User: The target is the ATP synthase epsilon chain from an unclassified Candidatus Omnitrophota bacterium: MAATIALRVLTSEGLVLEEEAVSVIAPGEPGYLGMLRNHAPLVTTLQPGKLTWRRPSGERRIARIGSGLLEVQRNRVTILTDAVSEPKTEASERGLTSSAT

The starting nanobody is: EVQLLESGGGEVQPGGSLRLSCAASGFTLSDSLMSWYRQAPGKQREWVSTILPLGYAKYAESVKGRFTISRDNAKNTLYLQMSSLRAEDTAVYYCARADPSGGSIYWDRGKNVWGQGTLVTVKP

Computed backbone of the complex, before any changes:
């Protein structure tokens, strides 16, 4: 399995996103922050902007988030935010809902 | 076995205070993302507060300045100190741990381990 960091996003609705990523890019107030496995512990504030992460498959995922907090430690990125859009894939594929067994 | 047991609820007058407790077993509480939620009769469950493993906390706007989330690592216990209570704070309060084992799809409702809840009633 590829070396990953866990991404978790929480809103007032609770935990709304959880997946493994090989990289995460988040909109910190000081500037965009990139995180990989073994990132040093950090807490920062977030400004509204684009959250981007890459799955182990190489697929790029994108969501927009609001203001909030980010914590990274022990190979886990946790985002507490006011809002998050439904994630999108740059190269999304459909048609996997054809007749089943 | 991961278990969460809330206590400390009860009846209180407006402007009063209560401290809720959530005893955790089966995991180290300070390593986890821990939250309080509440649900009033006939309403959706509402997030109240979250404490991060490094100790930073975030609060719902409706409770900022009145509620404080904290923990006691030696007792493996999460707390919610509530003050200046109002009638709209009446609800069942739940302790929750975000479950790190997710196998869920990338956009879905969160996975939490929940306690049974403790009732807080603020008398009119």
């Amino acid at each position: 399995m590829a070396a990953t960091i866990a991404l978790r996003v929480l809103t007032s609705e609770g935990l709304v996103l959880e997946e493994e990523a090989v990289s995460v890019i988040a909109p910190g107030e000081p500037g965009y922050l990139g995180m990989l496995r073994n990132h040093a512990p950090l807490v920062t504030t977030l400004q509204p902007g684009k959250l981007t992460w890459r799955r182990p498959s190489g697929e790029r995922r994108i969501a927009r988030i609001g203001s909030g907090l980010l914590e990274v430690q022990r190979n886990r990125v946790t985002i507490l935010t006011d809002a998050v859009s439904e994630p999108k894939t740059e190269a999304s594929e459909r048609g996997l809902t054809s007749s089943a067994t | 076995e991961v278990q969460l047991l809330e206590s400390g609820g009860g009846e209180v007058q407006p402007g009063g205070s209560l401290r809720l407790s959530c005893a955790a077993s089966g995991f180290t509480l300070s390593d986890s993302l821990m939250s309080w939620y509440r649900q009033a009769p006939g309403k959706q469950r509402e997030w109240v507060s979250t404490i991060l493993p490094l100790g930073y906390a975030k609060y719902a706007e409706s409770v900022k300045g009145r509620f404080t989330i904290s923990r006691d690592n030696a007792k493996n216990t999460l707390y919610l100190q509530m003050s200046s209570l109002r009638a709209e704070d009446t609800a069942v309060y739940y302790c929750a741990r975000a479950d790190p084992s997710g196998g869920s799809i990338y956009w879905d409702r969160g996975k939490n381990v929940w306690g049974q809840g403790t009732l807080v009633t603020v008398k009119p």

What is the site like?

Advisor: The target's strands offer hydrophobic side chains, including V16, L17, V43, L69 and L80, among charged ones such as E18, E19, R55 and E71. Its loops add T11 to L15, D82 and V84 to P87. Numbering runs sequentially along each chain, without an antibody scheme. Every structure and effect on binding here is computed, not measured. Each mutant is made from and compared with the reference, the best design so far.

User: Would W107Y, in the binder's CDR3, make a stronger or a weaker candidate?

Advisor: The starting design has no reliable placement on the target, so W107's contacts are unknown. The mutant is predicted to be weaker. It cannot be placed either, which leaves the cost of the smaller ring unexplained.

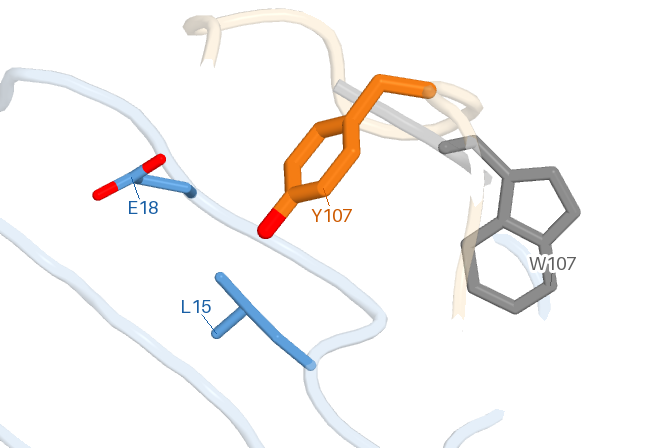
W107Y near target L15 and E18, with the old side chain gray, the new one orange and target residues blue. Only one of the repeated predictions is pictured each time, with dashes for its possible hydrogen bonds; the text counts only contacts that most of the models share.

User: Is complex formation favoured or disfavoured by L54A/Y56W, in CDR2?

Advisor: Disfavoured, by prediction. One side chain shrinks and the other grows, but without a trustworthy pose before or after, contacts cannot say why this hurts.

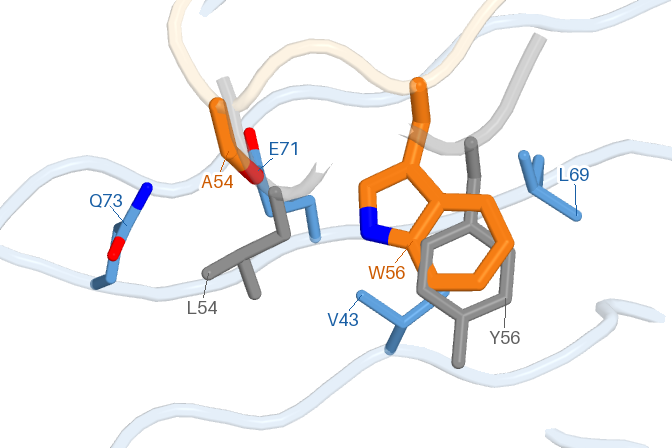
L54A/Y56W with target V43, L69, E71 and Q73.

User: Sort W107L, in CDR3: stronger binder, weaker binder or no change.

Advisor: Weaker predicted binder, again with an uncertain pose. Since both tyrosine and leucine fall short, tryptophan's broad ring may matter. The start remains the reference.

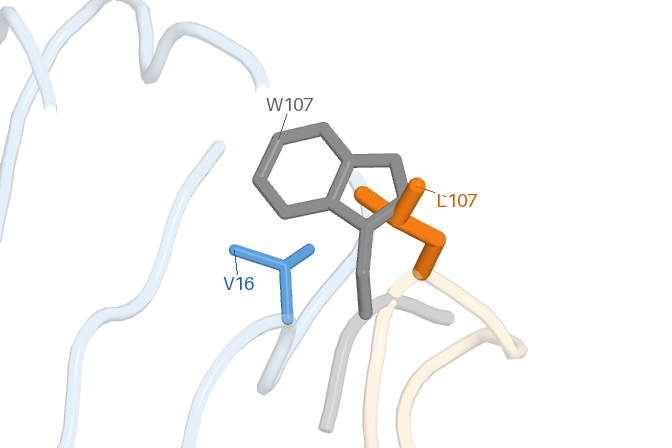
W107L beside target V16.

User: CDR3's D108 has no assignable contacts either. Would D108G be a stronger or a weaker candidate?

Advisor: Far stronger, the prediction suggests, and it becomes the reference. The complex now has a credible pose, in which G108 forms a backbone-to-backbone hydrogen bond with target V16. Glycine may let the loop bend against that strand, and removing a negative charge may ease the approach to an acidic surface.

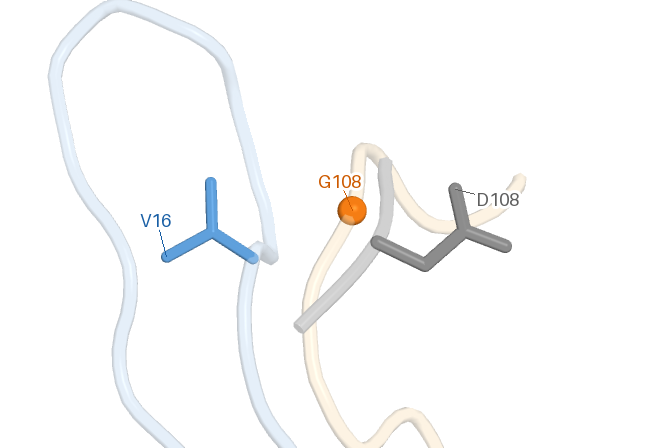
D108G beside target V16.

User: In this pose, CDR2's P53 rests against target E71, and W107 lies across target V16 and V84 to P87. Does P53N/W107D favour or disfavour the complex?

Advisor: It strongly disfavours the modelled complex. N53 makes a backbone hydrogen bond to target E71 and meets Q73, but D107 holds no lasting contact. Losing the tryptophan's broad surface is a likely cause, though the two edits are not separated.

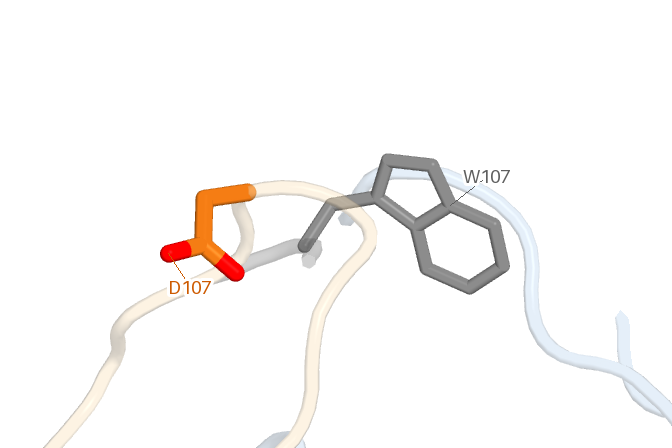
W107D, with no target residue close enough to be drawn.

User: CDR3's P100 only grazes target E18, while W107 covers the patch just described. Is P100G/W107L stronger, weaker or unchanged?

Advisor: Weaker, as computed. G100 brushes target L15 and E18, and L107 finds no steady partner. Hydrophobicity alone seems insufficient at 107, although replacing proline may also loosen the loop.

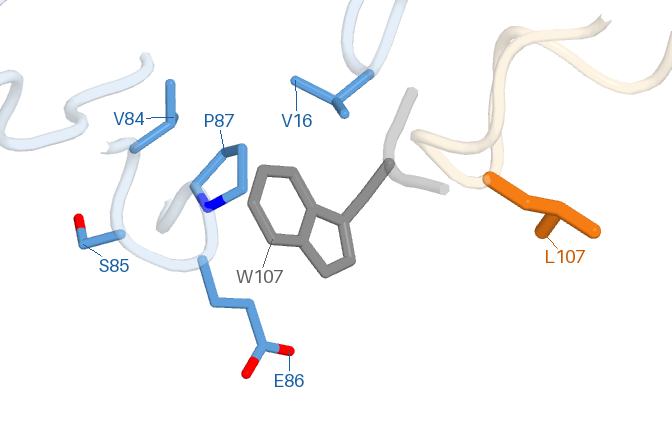
W107L with target V16, V84, S85, E86 and P87.

User: CDR2's K58 lies against target L80 and T81 and forms a salt bridge with D82. CDR3's Y106 meets target E19 and R55. Would K58Y/Y106T be a stronger or a weaker candidate?

Advisor: Much weaker, it seems from the prediction. Y58 contacts target L69 and L80 but cannot form the salt bridge, and T106 makes only glancing contacts. Binder L54 also leaves target V43. The lost charge pair and the lost ring at 106 could both contribute.

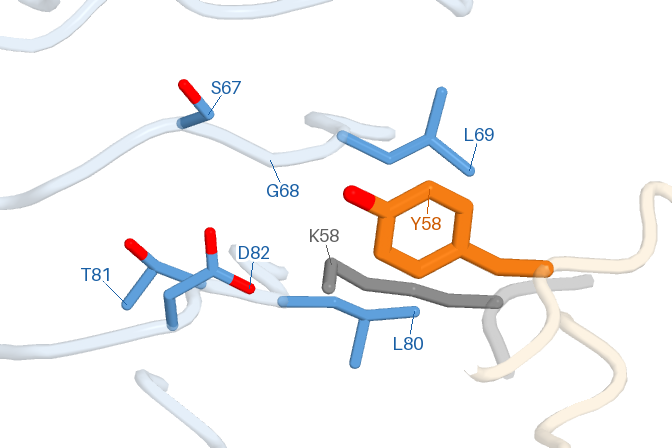
K58Y with target L69, L80, T81 and D82.

User: CDR2's L52 nestles among target L69, E71, T78 and L80. Is complex formation favoured or disfavoured by L52R?

Advisor: Heavily disfavoured in the model, and the binder can no longer be placed with confidence. A long, charged side chain probably fits poorly into this largely nonpolar patch, even with target E71 nearby.

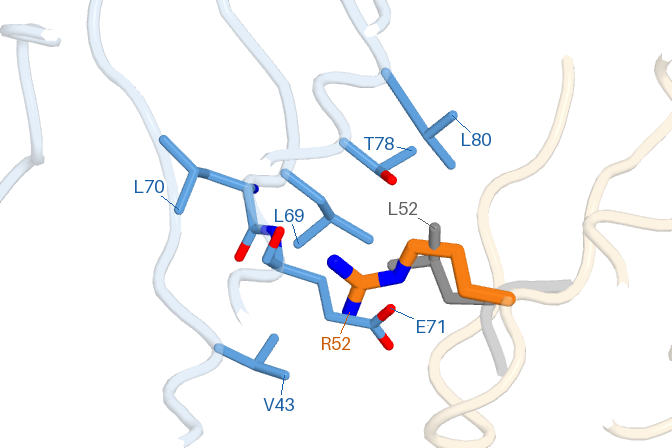
L52R overlaid on the earlier pose, with target L69, E71, T78 and L80.

User: CDR3's D99 just brushes target L15. Which bin takes D99E: stronger, weaker or no change?

Advisor: Stronger predicted binder, so the reference now carries D99E/D108G. E99 still only brushes target L15, but binder S104 gains a backbone-to-backbone hydrogen bond with target E18. The longer side chain keeps the charge and may act indirectly, by changing how the loop sits.

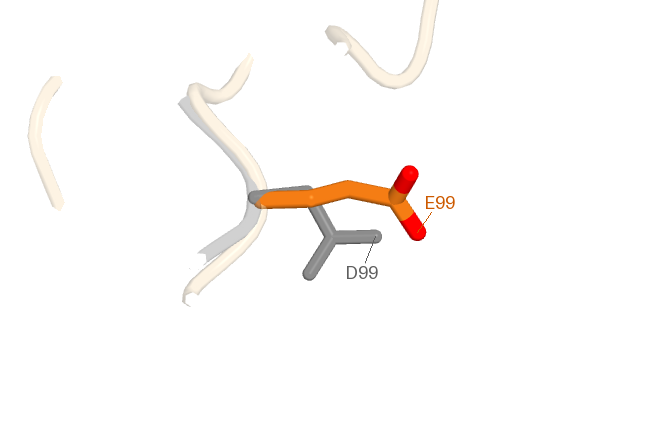
D99E, with no target residue near enough to be shown.

User: CDR3's I105 lies along target L15 to E18 and pairs its backbone with E18. Would I105K make a stronger or a weaker candidate?

Advisor: A weaker one is expected. K105 sits against target E19 and R55, bringing two positive charges close together. The loop shifts, so that binder Y106 pairs with target E18 and S104 loses that bond. Repulsion from R55 plausibly contributes to the decline.

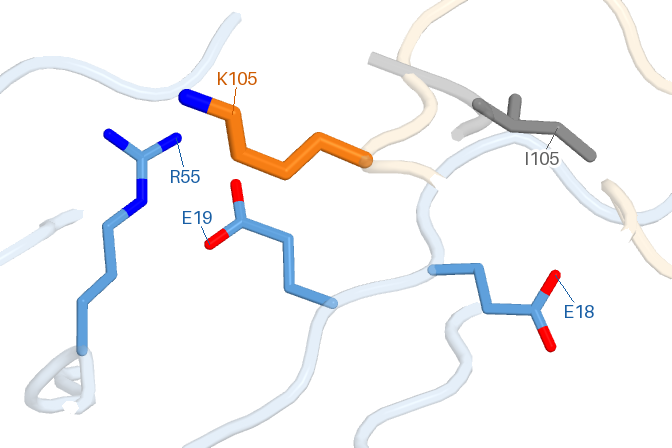
I105K with target E18, E19 and R55.

User: CDR2's Y56 leans on target V43. Does Y56W alone favour or disfavour the complex?

Advisor: Neither; predicted formation is about the same, and the reference keeps tyrosine. W56 retains target V43 and also reaches L69, so there appears to be room for a larger ring but little reward. This hints that L54A was the costly half of L54A/Y56W, though the background differs.

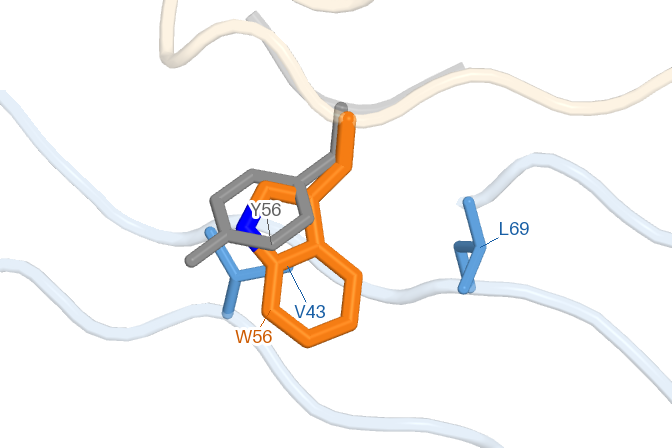
Y56W with target V43 and L69.

User: CDR2's L54 contacts target V43, E71 and Q73, with a backbone hydrogen bond to E71. Y106 now only skims target L17, R55 and P87. Sort L54F/Y106W: stronger, weaker or no change.

Advisor: Far weaker predicted binder. F54 keeps the same partners, and W106 settles against target L17 and S85 to P87. Binder W107 gains a backbone bond with target V16, but L52 loses target L69, I105 loses target L15, and S104 loses its bond to target E18. The added bulk may displace neighbours, though neither edit can be blamed alone.

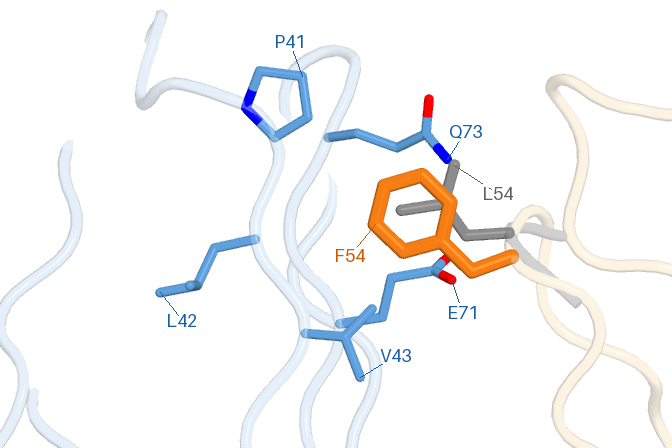
L54F with target V43, E71 and Q73.

User: CDR1's L29 has no stable contact, and I105 still lines target L15 to E18. Is the complex favoured or disfavoured by L29F/I105T?

Advisor: Neither, as modelled, so the reference stands. F29 remains out of contact, and T105 lightly touches target E18, E19 and R55. Binder S104 switches its backbone bond from target E18 to E20, Y106 meets target V16, and framework Y37 bonds to the backbone of target S12. Meanwhile binder L52 loses target L69, and G110 loses its bond with target L15. Gains and losses may roughly cancel.

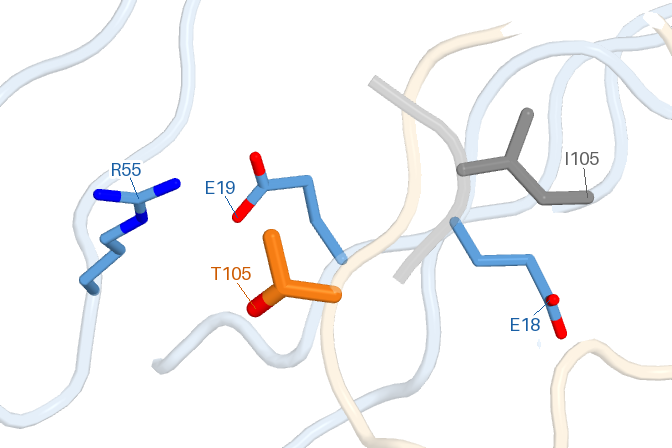
I105T with target E18, E19 and R55.

User: With I105 on that same stretch and W107 on target V84 to P87, would I105R/W107P be a stronger or a weaker candidate?

Advisor: Weaker, the prediction suggests. R105 keeps the backbone bond with target E18 but loses the isoleucine's packing, and P107 scarcely reaches target V16. Binder Y106 moves onto target L17, E86 and P87, apparently without making up for the two lost side chains.

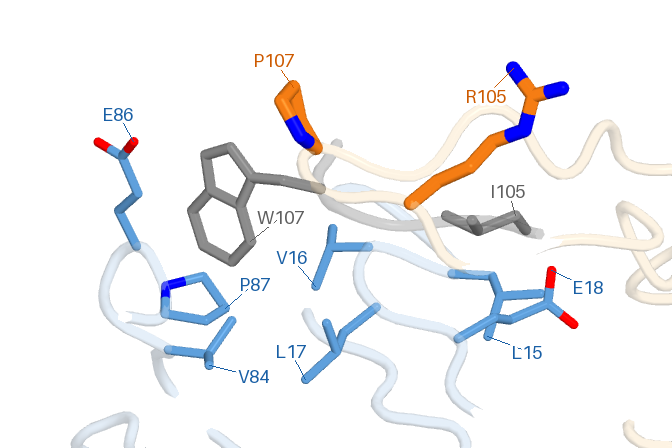
I105R/W107P with target L15 to E18, V84, E86 and P87.

User: CDR3's K111 has no regular target partner, unlike I105 along L15 to E18. Where does I105S/K111R fall: stronger, weaker or no change?

Advisor: Stronger predicted binder, and both edits join the reference. S105 hydrogen-bonds to target E19 and R55, while R111 has no lasting contact. Binder S104 moves its backbone bond from target E18 to E20, and Y106 pairs with E18 and rests on V16, although G110 loses its bond to target L15. Serine may suit this charged pair better than lysine or the branched threonine do, but a contribution from R111 cannot be excluded.

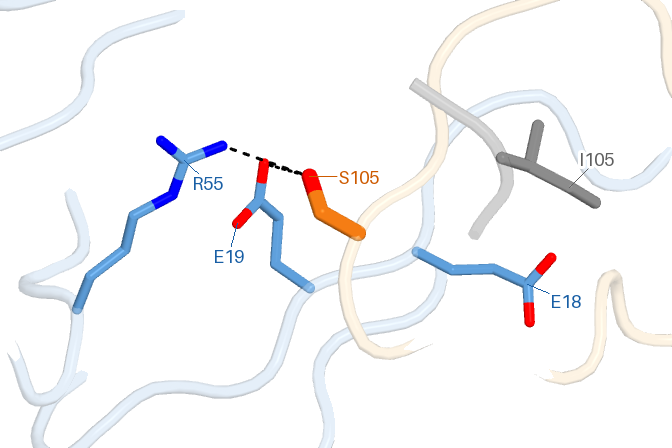
I105S with target E18, E19 and R55.

User: Y106 now lies against target V16 and E18, with its backbone bonded to E18. Does Y106S favour or disfavour complex formation?

Advisor: It is predicted to disfavour it, so tyrosine stays. S106 keeps the backbone bond and adds another hydrogen bond to target E18, but the ring's packing is gone. Binder S105 loses its bond to target R55, and G110 trades target E13 for L15. The extra polar contact seems a poor substitute for the ring.

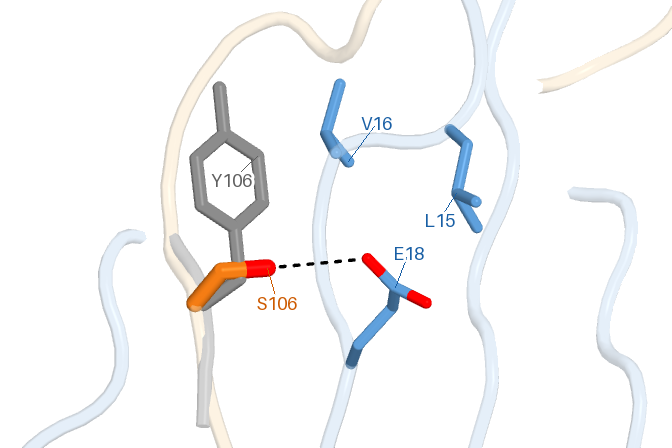
Y106S with target L15, V16 and E18.

User: Which design ranks highest overall?

Advisor: D99E/I105S/D108G/K111R, which has a confidently modelled interface and is predicted to bind far better than the start. Its sequence is: EVQLLESGGGEVQPGGSLRLSCAASGFTLSDSLMSWYRQAPGKQREWVSTILPLGYAKYAESVKGRFTISRDNAKNTLYLQMSSLRAEDTAVYYCARAEPSGGSSYWGRGRNVWGQGTLVTVKP

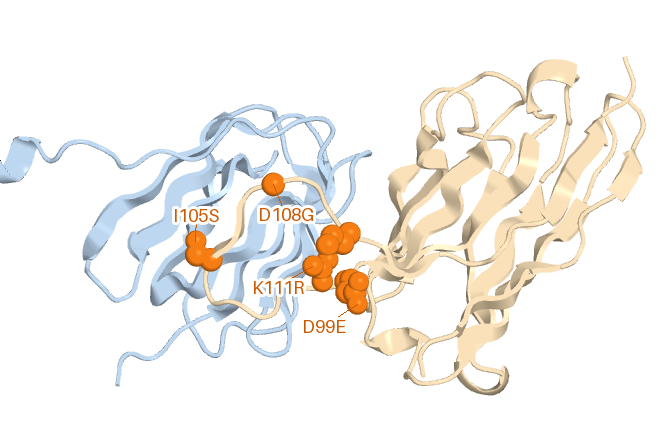
The whole final complex, with the target pale blue, the binder pale orange and side chains that differ from the start as orange spheres.

User: What does this target want from a binder?

Advisor: The predictions favour a CDR3 that pairs backbone to backbone with the target: S104 with target E20, Y106 with E18, G108 with V16 and G110 with E13. Glycine in place of aspartate at 108 brings the one large gain, and glutamate is preferred to aspartate at 99. They also favour tryptophan at 107, spanning target V16, L17 and V84 to P87, and tyrosine at 106. A small polar residue at 105 probably suits target E19 and R55, though serine appears only together with R111.

In CDR2, the favoured design sets leucine 52 against target T78 and L80, leucine 54 and either tyrosine or tryptophan at 56 against V43, and lysine 58 beside D82. Support for 54 and 58 rests on contacts and paired edits.

The predictions argue against positive charge at 52 or 105, against smaller side chains at 106 or 107, and against enlarging 54 and 106 together.